The starting design was a nanobody modelled against an RWD domain-containing protein from Entamoeba. It lay across a target helix and reached over to the neighbouring strands and loops with its CDR3. What is described here is how structures and binding changed in computation, and none of it was measured.

Target sequence: MSVKKPRFAVLLEDCENGQHGNLTFVSYFLQNEDDTSLSNWNGEFLFKDGSSLSFTVKCPEQYPAEVPEVTFKKVPRCTSKIQFNRNTISPVCQICKDWLNIDYNKRNLDALFTLIHDNLK

Starting nanobody: QVQLQESGGGTVQPGGSLKLSCSAAPEGPLSRFFVGWFRQAPGQEREFVAGINAGDGNTYYADSVKGRFTISRDNAMNAVYLQMNSVKAEDTAVYYCAAYERVRVDGGYGLIPYWGQGTQVTVSS

A model of the two together, with the target as the first chain:
Amino acid sequence: MSVKKPRFAVLLEDCENGQHGNLTFVSYFLQNEDDTSLSNWNGEFLFKDGSSLSFTVKCPEQYPAEVPEVTFKKVPRCTSKIQFNRNTISPVCQICKDWLNIDYNKRNLDALFTLIHDNLK
Amino acid sequence: QVQLQESGGGTVQPGGSLKLSCSAAPEGPLSRFFVGWFRQAPGQEREFVAGINAGDGNTYYADSVKGRFTISRDNAMNAVYLQMNSVKAEDTAVYYCAAYERVRVDGGYGLIPYWGQGTQVTVSS
């Protein structure tokens, strides 16, 4: 528990979590067959009215010490806790700070998408 | 689709060495998969130990085993090995290998792990 998981182990868990569909409001998976780094993802938020919102994720070299880069196809309506630089969530916004405050070994994509989802309108 | 067979487990004294093997039939070449070693002690969650990437052979280690364990791949034998040196009591666990197959899904790719049945490593005097 006190030993930090290596980056690659967290990404393997992210793959399993995405495949198992633990979150009903989001679907996410790897972009490319050849990406052995497991760093580049596609996803969609799913809303109750049947609409969806597509995004991509780029996990940085220092993941999960640094927040993933999340870029939306269209900038969604959201609370002030999410700020955008163009279509990409700004790493200095409140939800990114909240994610970085999660215990290191519990930081993952499910946790990030939960924070984002809670702040979409 | 990939069936994995672990071997090499047993009892070893603290400070000793042990080599674990993970092999598959030739139709499932392990060089095409990320192959990882994981371990689980009773009452604990399974934890990542070491892994070797498909193709390029880049390796990854948990901090608890860095400098003591070495993962390697032998493509001719279609096997992945975990060399365990300077073993400690806390290394006692069932060790599993897993091969992660990349699979096409709608809109991208997922990874499906195939697990071996495990091999017991016991560090005791």

Residues are numbered sequentially along each chain, not by an antibody scheme. On the target's helix, the binder's F34, F48 and Y60 gathered around F8, A9 and L12, while its Y100, L111 and P113 covered the stretch from L12 to E16. Further along, the binder's V105, G107 and Y109 met the target's strand residues F29, N42 and L30, respectively. The binder's N53 and R102 hydrogen-bonded to the backbone of a target loop. Each round was compared with the parent sequence, the best design up to that point.

Round 1 made Y100H/V105L/G108D in CDR3. Y100 had packed against the target's L12 and E16 and hydrogen-bonded to E16, V105 had rested on target F29, and G108 had grazed target F29 and L30. The variant scored far below the parent. It could not be placed reliably on the target, and the three mutations could not be judged separately.

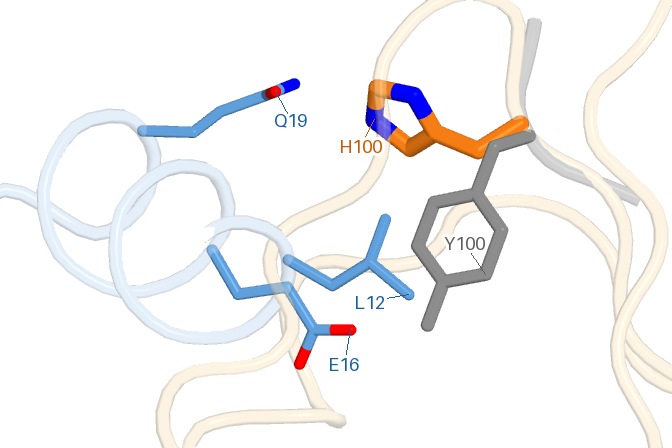
Y100H laid onto the parent's pose near target L12, E16 and Q19, with the old side chain gray, the new one orange and target residues blue. Here and below, any dashes link polar atoms that lie close in one sampled model; only those that persist from model to model count as bonds in the text.

Round 2 combined F34L/Y60W/P113T, one in each CDR. F34 had contacted the target's F8 and L12, Y60 its F8, and P113 its E16. Predicted binding was greatly reduced, again without a dependable model of the complex. Disturbing both ends of the helix contact at once may have been too much.

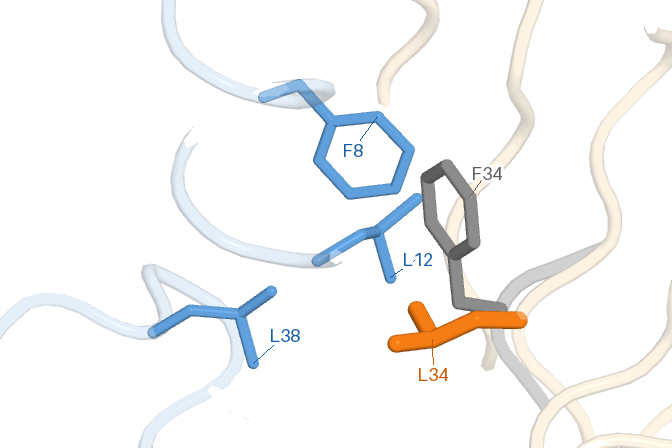
F34L beside target F8, L12 and L38.

Round 3 tried N53V in CDR2, where the asparagine had hydrogen-bonded to the backbone of target T36. This was a better predicted binder and became the parent sequence. Valine packed against T36, and the binder's F33 settled onto target T36 and L38, although R102 gave up its bond to the backbone of target D35. Nonpolar packing seemed worth more here than hydrogen bonds for which water could compete.

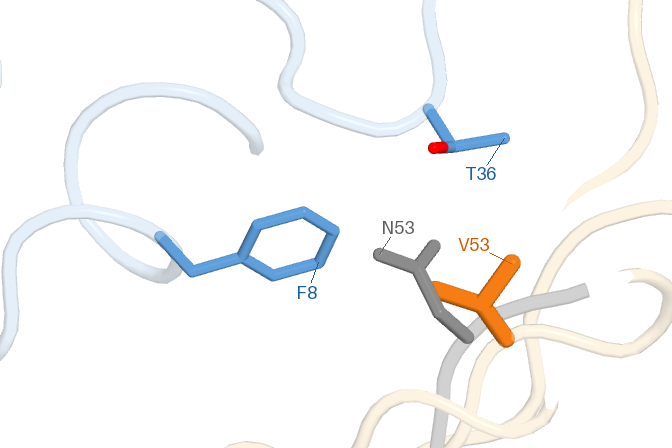
N53V with target F8 and T36.

In round 4, Y109R replaced a CDR3 tyrosine that paired backbone to backbone with target L30 and lay against target N32 and E33. It ranked far lower, and no trustworthy pose emerged. Arginine could in principle make the same backbone bond, so the flat ring was probably helping to hold this segment in place.

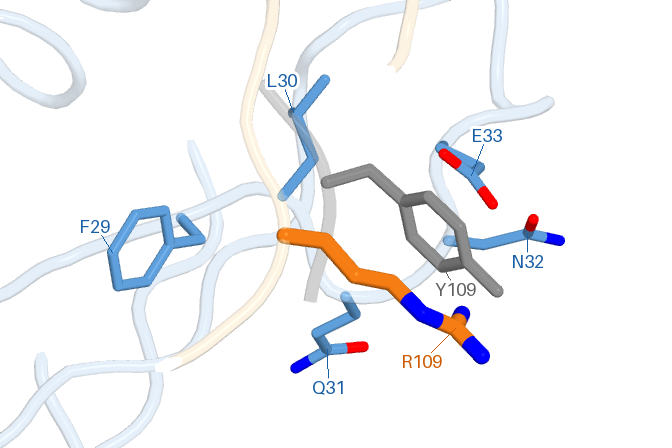
Y109R among target F29, L30, Q31, N32 and E33.

Round 5 introduced G107P in CDR3, at a glycine that in this parent only brushed the target's F29 and N42. The mutation was expected to hurt badly. Proline packed on F29, but the binder's F33 lost its contacts with target T36 and L38. Proline's restricted backbone may have forced the loop out of a shape that glycine allowed.

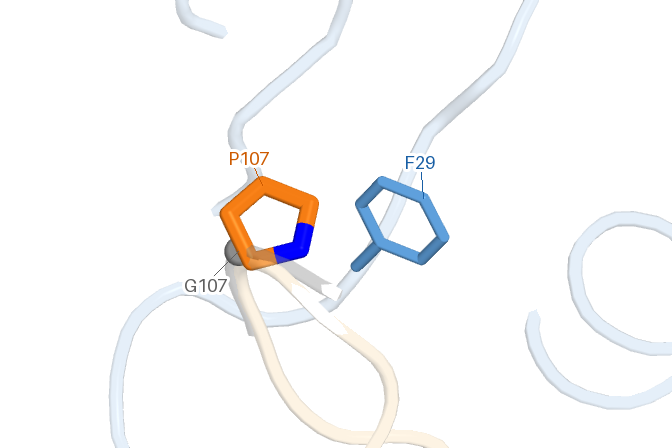
G107P next to target F29.

Round 6 made D56P in CDR2, where the aspartate had only light contact with target T36. The result was a poorer predicted binder. Proline made no lasting contact, and the packing of the binder's F33 and V53 on the target's T36 region disappeared, suggesting that CDR2 had shifted.

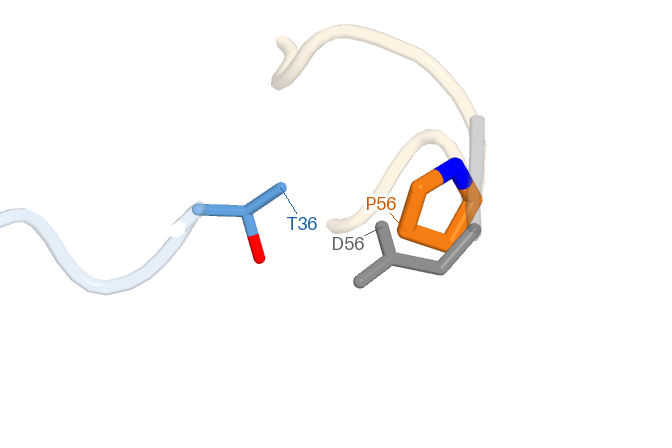
D56P near target T36.

Round 7 tested L111V, shortening a CDR3 side chain that touched the target's C15 and L38. Predicted binding fell sharply, and the complex could not be modelled with confidence. Valine likely lacked the reach to bridge the helix and the loop.

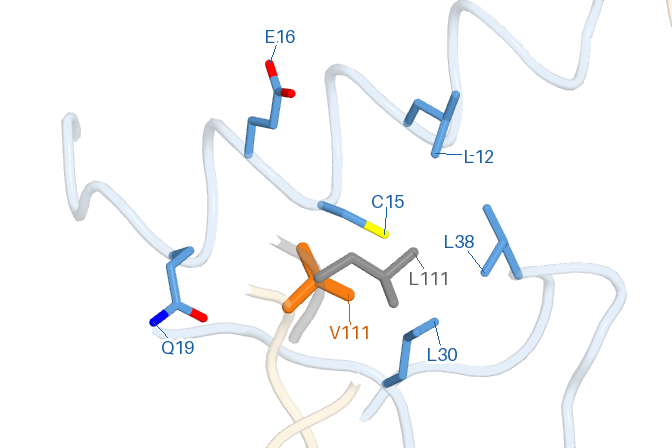
L111V surrounded by target L12, C15, E16, Q19, L30 and L38.

Round 8 made F34I in CDR1, whose ring had sat against target F8 and L12. It scored above the parent sequence and replaced it, carrying N53V along. Isoleucine touched target F8 and L38, and the framework's F48 gained contact with F8, while the binder's F33 left target T36 and L38. A compact, branched side chain may have let the helix seat more snugly against the framework.

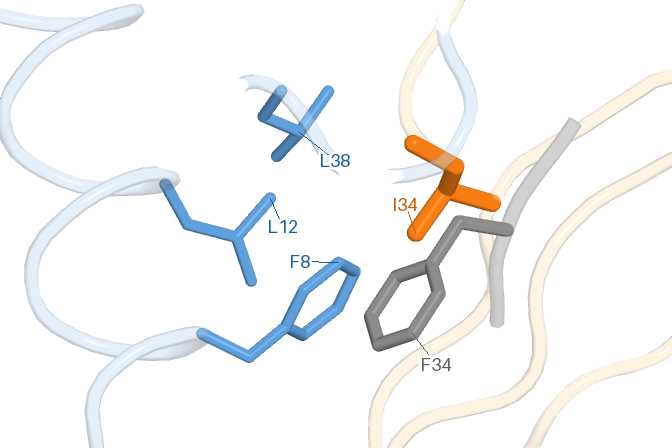
F34I with target F8, L12 and L38.

In round 9, G110A added a methyl group to a CDR3 position that had just skimmed target Q19. Predicted binding was essentially unchanged, and the parent was kept. Alanine packed on target F29, so there was apparently room for it, but the contact brought no clear benefit.

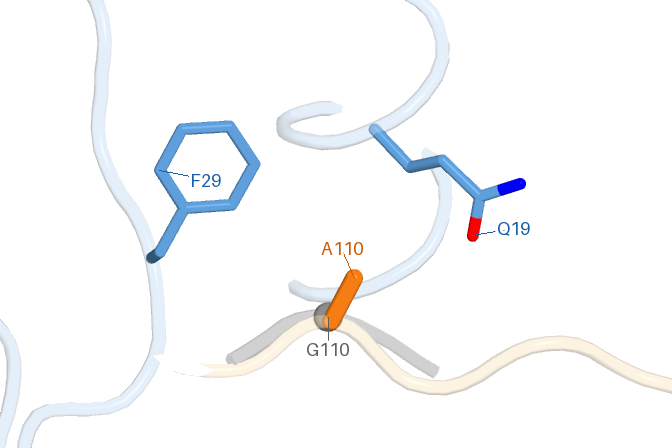
G110A with target Q19 and F29.

Round 10 tried D106E at a CDR3 residue in marginal contact with target F29. The variant ranked about level with the parent and was not adopted. Glutamate stayed just as peripheral, and with the same charge it probably changed little.

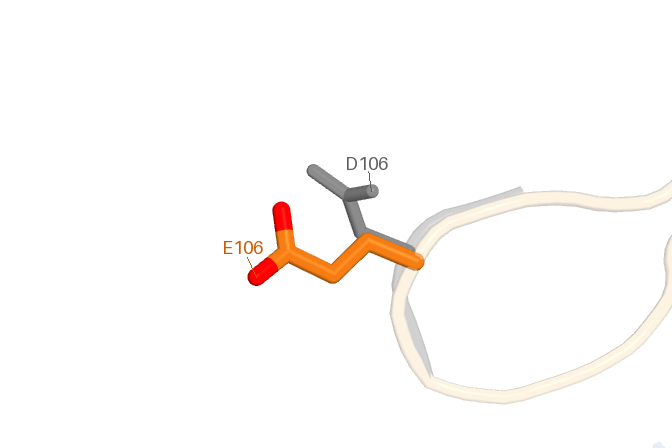
D106E, with no target residue close enough to be drawn.

Round 11 brought together G108D/G110P/P113L in CDR3. G108 had lightly touched target F29 and L30, G110 had done the same with Q19, and P113 had packed on target E16. This was a much poorer predicted binder, with no reliable pose. Removing two glycines and relocating a proline could well have reshaped the loop.

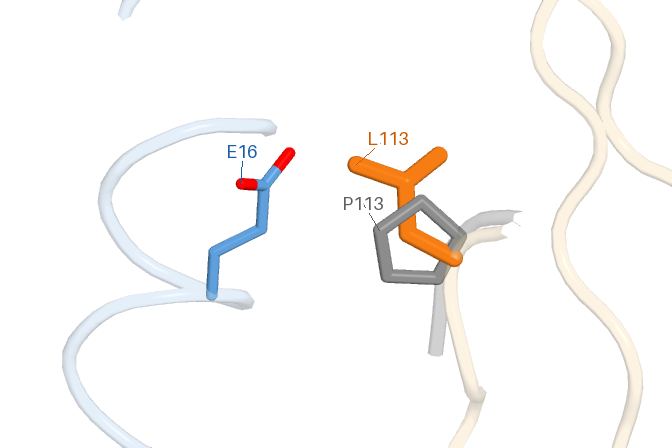
P113L laid onto the parent's pose beside target E16.

Round 12 returned to CDR1 with I34M, where isoleucine contacted the target's F8 and L38. The variant scored well below the parent. Methionine touched the same two residues, so the contacts did not explain the large drop. Its flexible, unbranched chain may have filled the space less firmly than either isoleucine or phenylalanine.

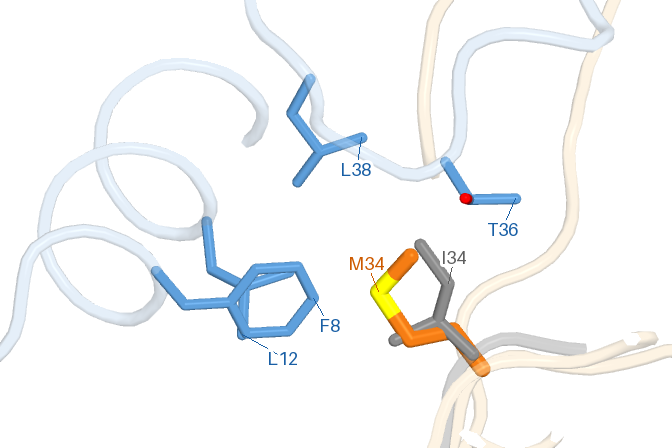
I34M with target F8, L12, T36 and L38.

Round 13 took P113T alone, replacing the proline that rested on target E16. Predicted binding was reduced. Threonine hydrogen-bonded to E16 and the binder's R102 gained a bond to the backbone of target N32, but Y100 lost its own bond to E16 and L111 came off target L38. The new bonds evidently did not make up for this, perhaps because proline had been positioning its CDR3 neighbours.

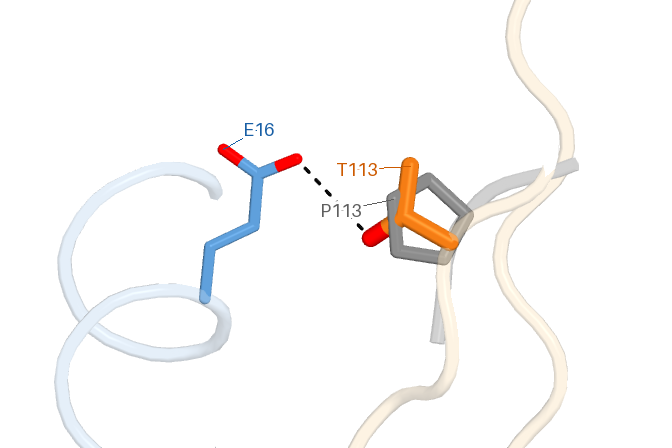
P113T beside target E16.

Round 14 made R102N/G108N/Y109W. R102 had packed on target E33 and bonded to its backbone, G108 had grazed target F29 and L30, and Y109 had engaged target L30, N32 and E33. The set ranked much lower. N102 and W109 kept their predecessors' contacts and N108 packed on F29, but the binder's V105 left F29 and G107 lost a backbone hydrogen bond to target N42. A side chain at 108 may have displaced the loop tip, though this was not tested alone.

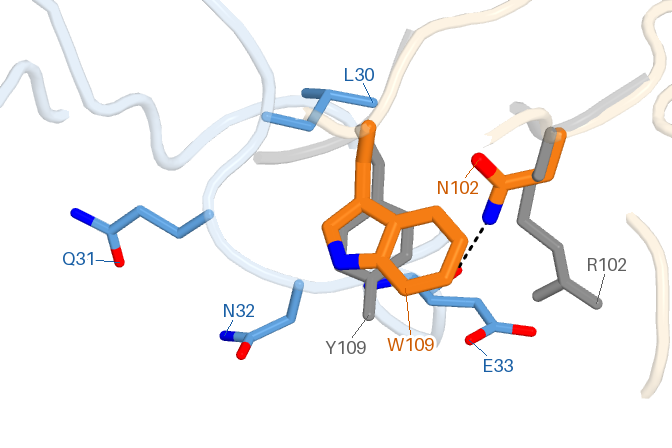
Y109W and R102N with target L30, Q31, N32 and E33.

Round 15 combined V53T/Y60F/P113T. V53 had packed on target F8 and T36, Y60 on F8, and P113 on E16. Together they were expected to hurt considerably. T53 and F60 kept the same partners, while T113 again bonded to E16 at the expense of Y100's bond. The drop was larger than with P113T alone, hinting that one or both CDR2 mutations added to it, although their contacts did not show how.

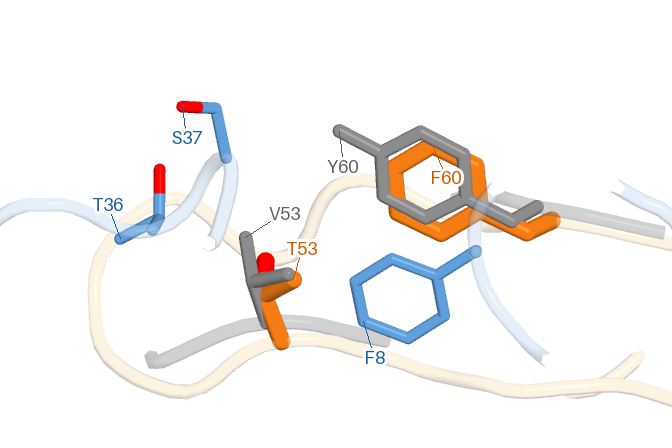
V53T and Y60F with target F8, T36 and S37.

Round 16 made R102M/D106P/G110A in CDR3. R102 had been packed against target E33 and bonded to its backbone, while D106 and G110 had only skimmed target F29 and Q19, respectively. Predicted binding was improved, and all three mutations entered the parent sequence. M102 traded the hydrogen bond for packing on target L30 as well as E33, A110 met F29, and P106 stayed peripheral. The binder's I34 lost touch with target L38. Since G110A alone had been neutral, the gain may have come from methionine's nonpolar contact, a loop stiffened by proline, or the combination.

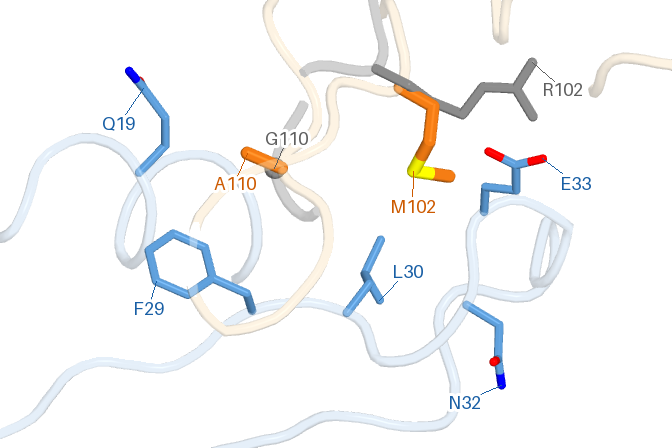
R102M and G110A with target Q19, F29, L30, N32 and E33.

Round 17 tested Y100H/G108N/A110I. Y100 had packed on target L12 and E16 and bonded to E16, G108 had brushed target F29, L30 and N42, and A110 had rested on F29. The variant scored far below the parent. H100 kept only L12, N108 packed on F29 and bonded to N42, I110 reached Q19 and F29, and the binder's Y109 gained packing on L30. As in round 14, however, V105 left F29 and G107 lost its bond to N42. Crowding at the loop tip and the loss of histidine's contact with E16 were both plausible causes.

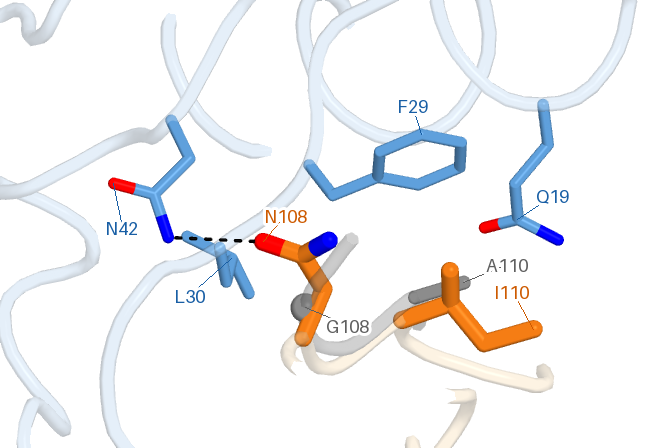
G108N and A110I with target Q19, F29, L30 and N42.

The best design overall was the one from round 16, carrying F34I/N53V/R102M/D106P/G110A. It ranked far higher than the starting nanobody, and its interface was predicted with confidence.

Final nanobody: QVQLQESGGGTVQPGGSLKLSCSAAPEGPLSRFIVGWFRQAPGQEREFVAGIVAGDGNTYYADSVKGRFTISRDNAMNAVYLQMNSVKAEDTAVYYCAAYEMVRVPGGYALIPYWGQGTQVTVSS

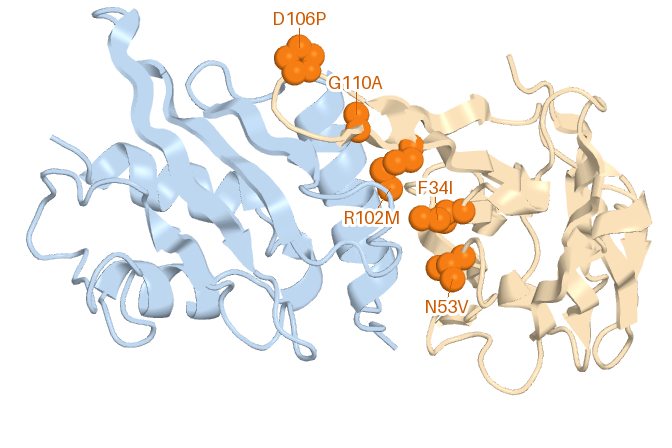
The final complex, with the target pale blue, the binder pale orange and side chains that differ from the start as orange spheres.

For this target, the predictions favored a close nonpolar fit around its F8, supplied by the binder's I34, F48, V53 and Y60. Isoleucine did better than phenylalanine at 34 and much better than methionine, and valine did better than asparagine at 53. Further along the helix, they favored the binder's Y100 bonded to target E16, proline at 113, and the full length of leucine at 111 against target C15 and L38.

On the target's strands and adjoining loop, the preferred arrangement had the binder's Y109 paired with the backbone of L30, V105 on F29 and G107 bonded to N42. Methionine at 102, proline at 106 and alanine at 110 were favored as a set. The changes to avoid were proline at binder positions 56 or 107, arginine at 109, valine at 111 and threonine at 113. Every variant that replaced G108 or Y100, or put more than alanine at 110, also ranked far lower, though always alongside other mutations. New contacts were often a poor trade in these predictions when they displaced ones the binder already made.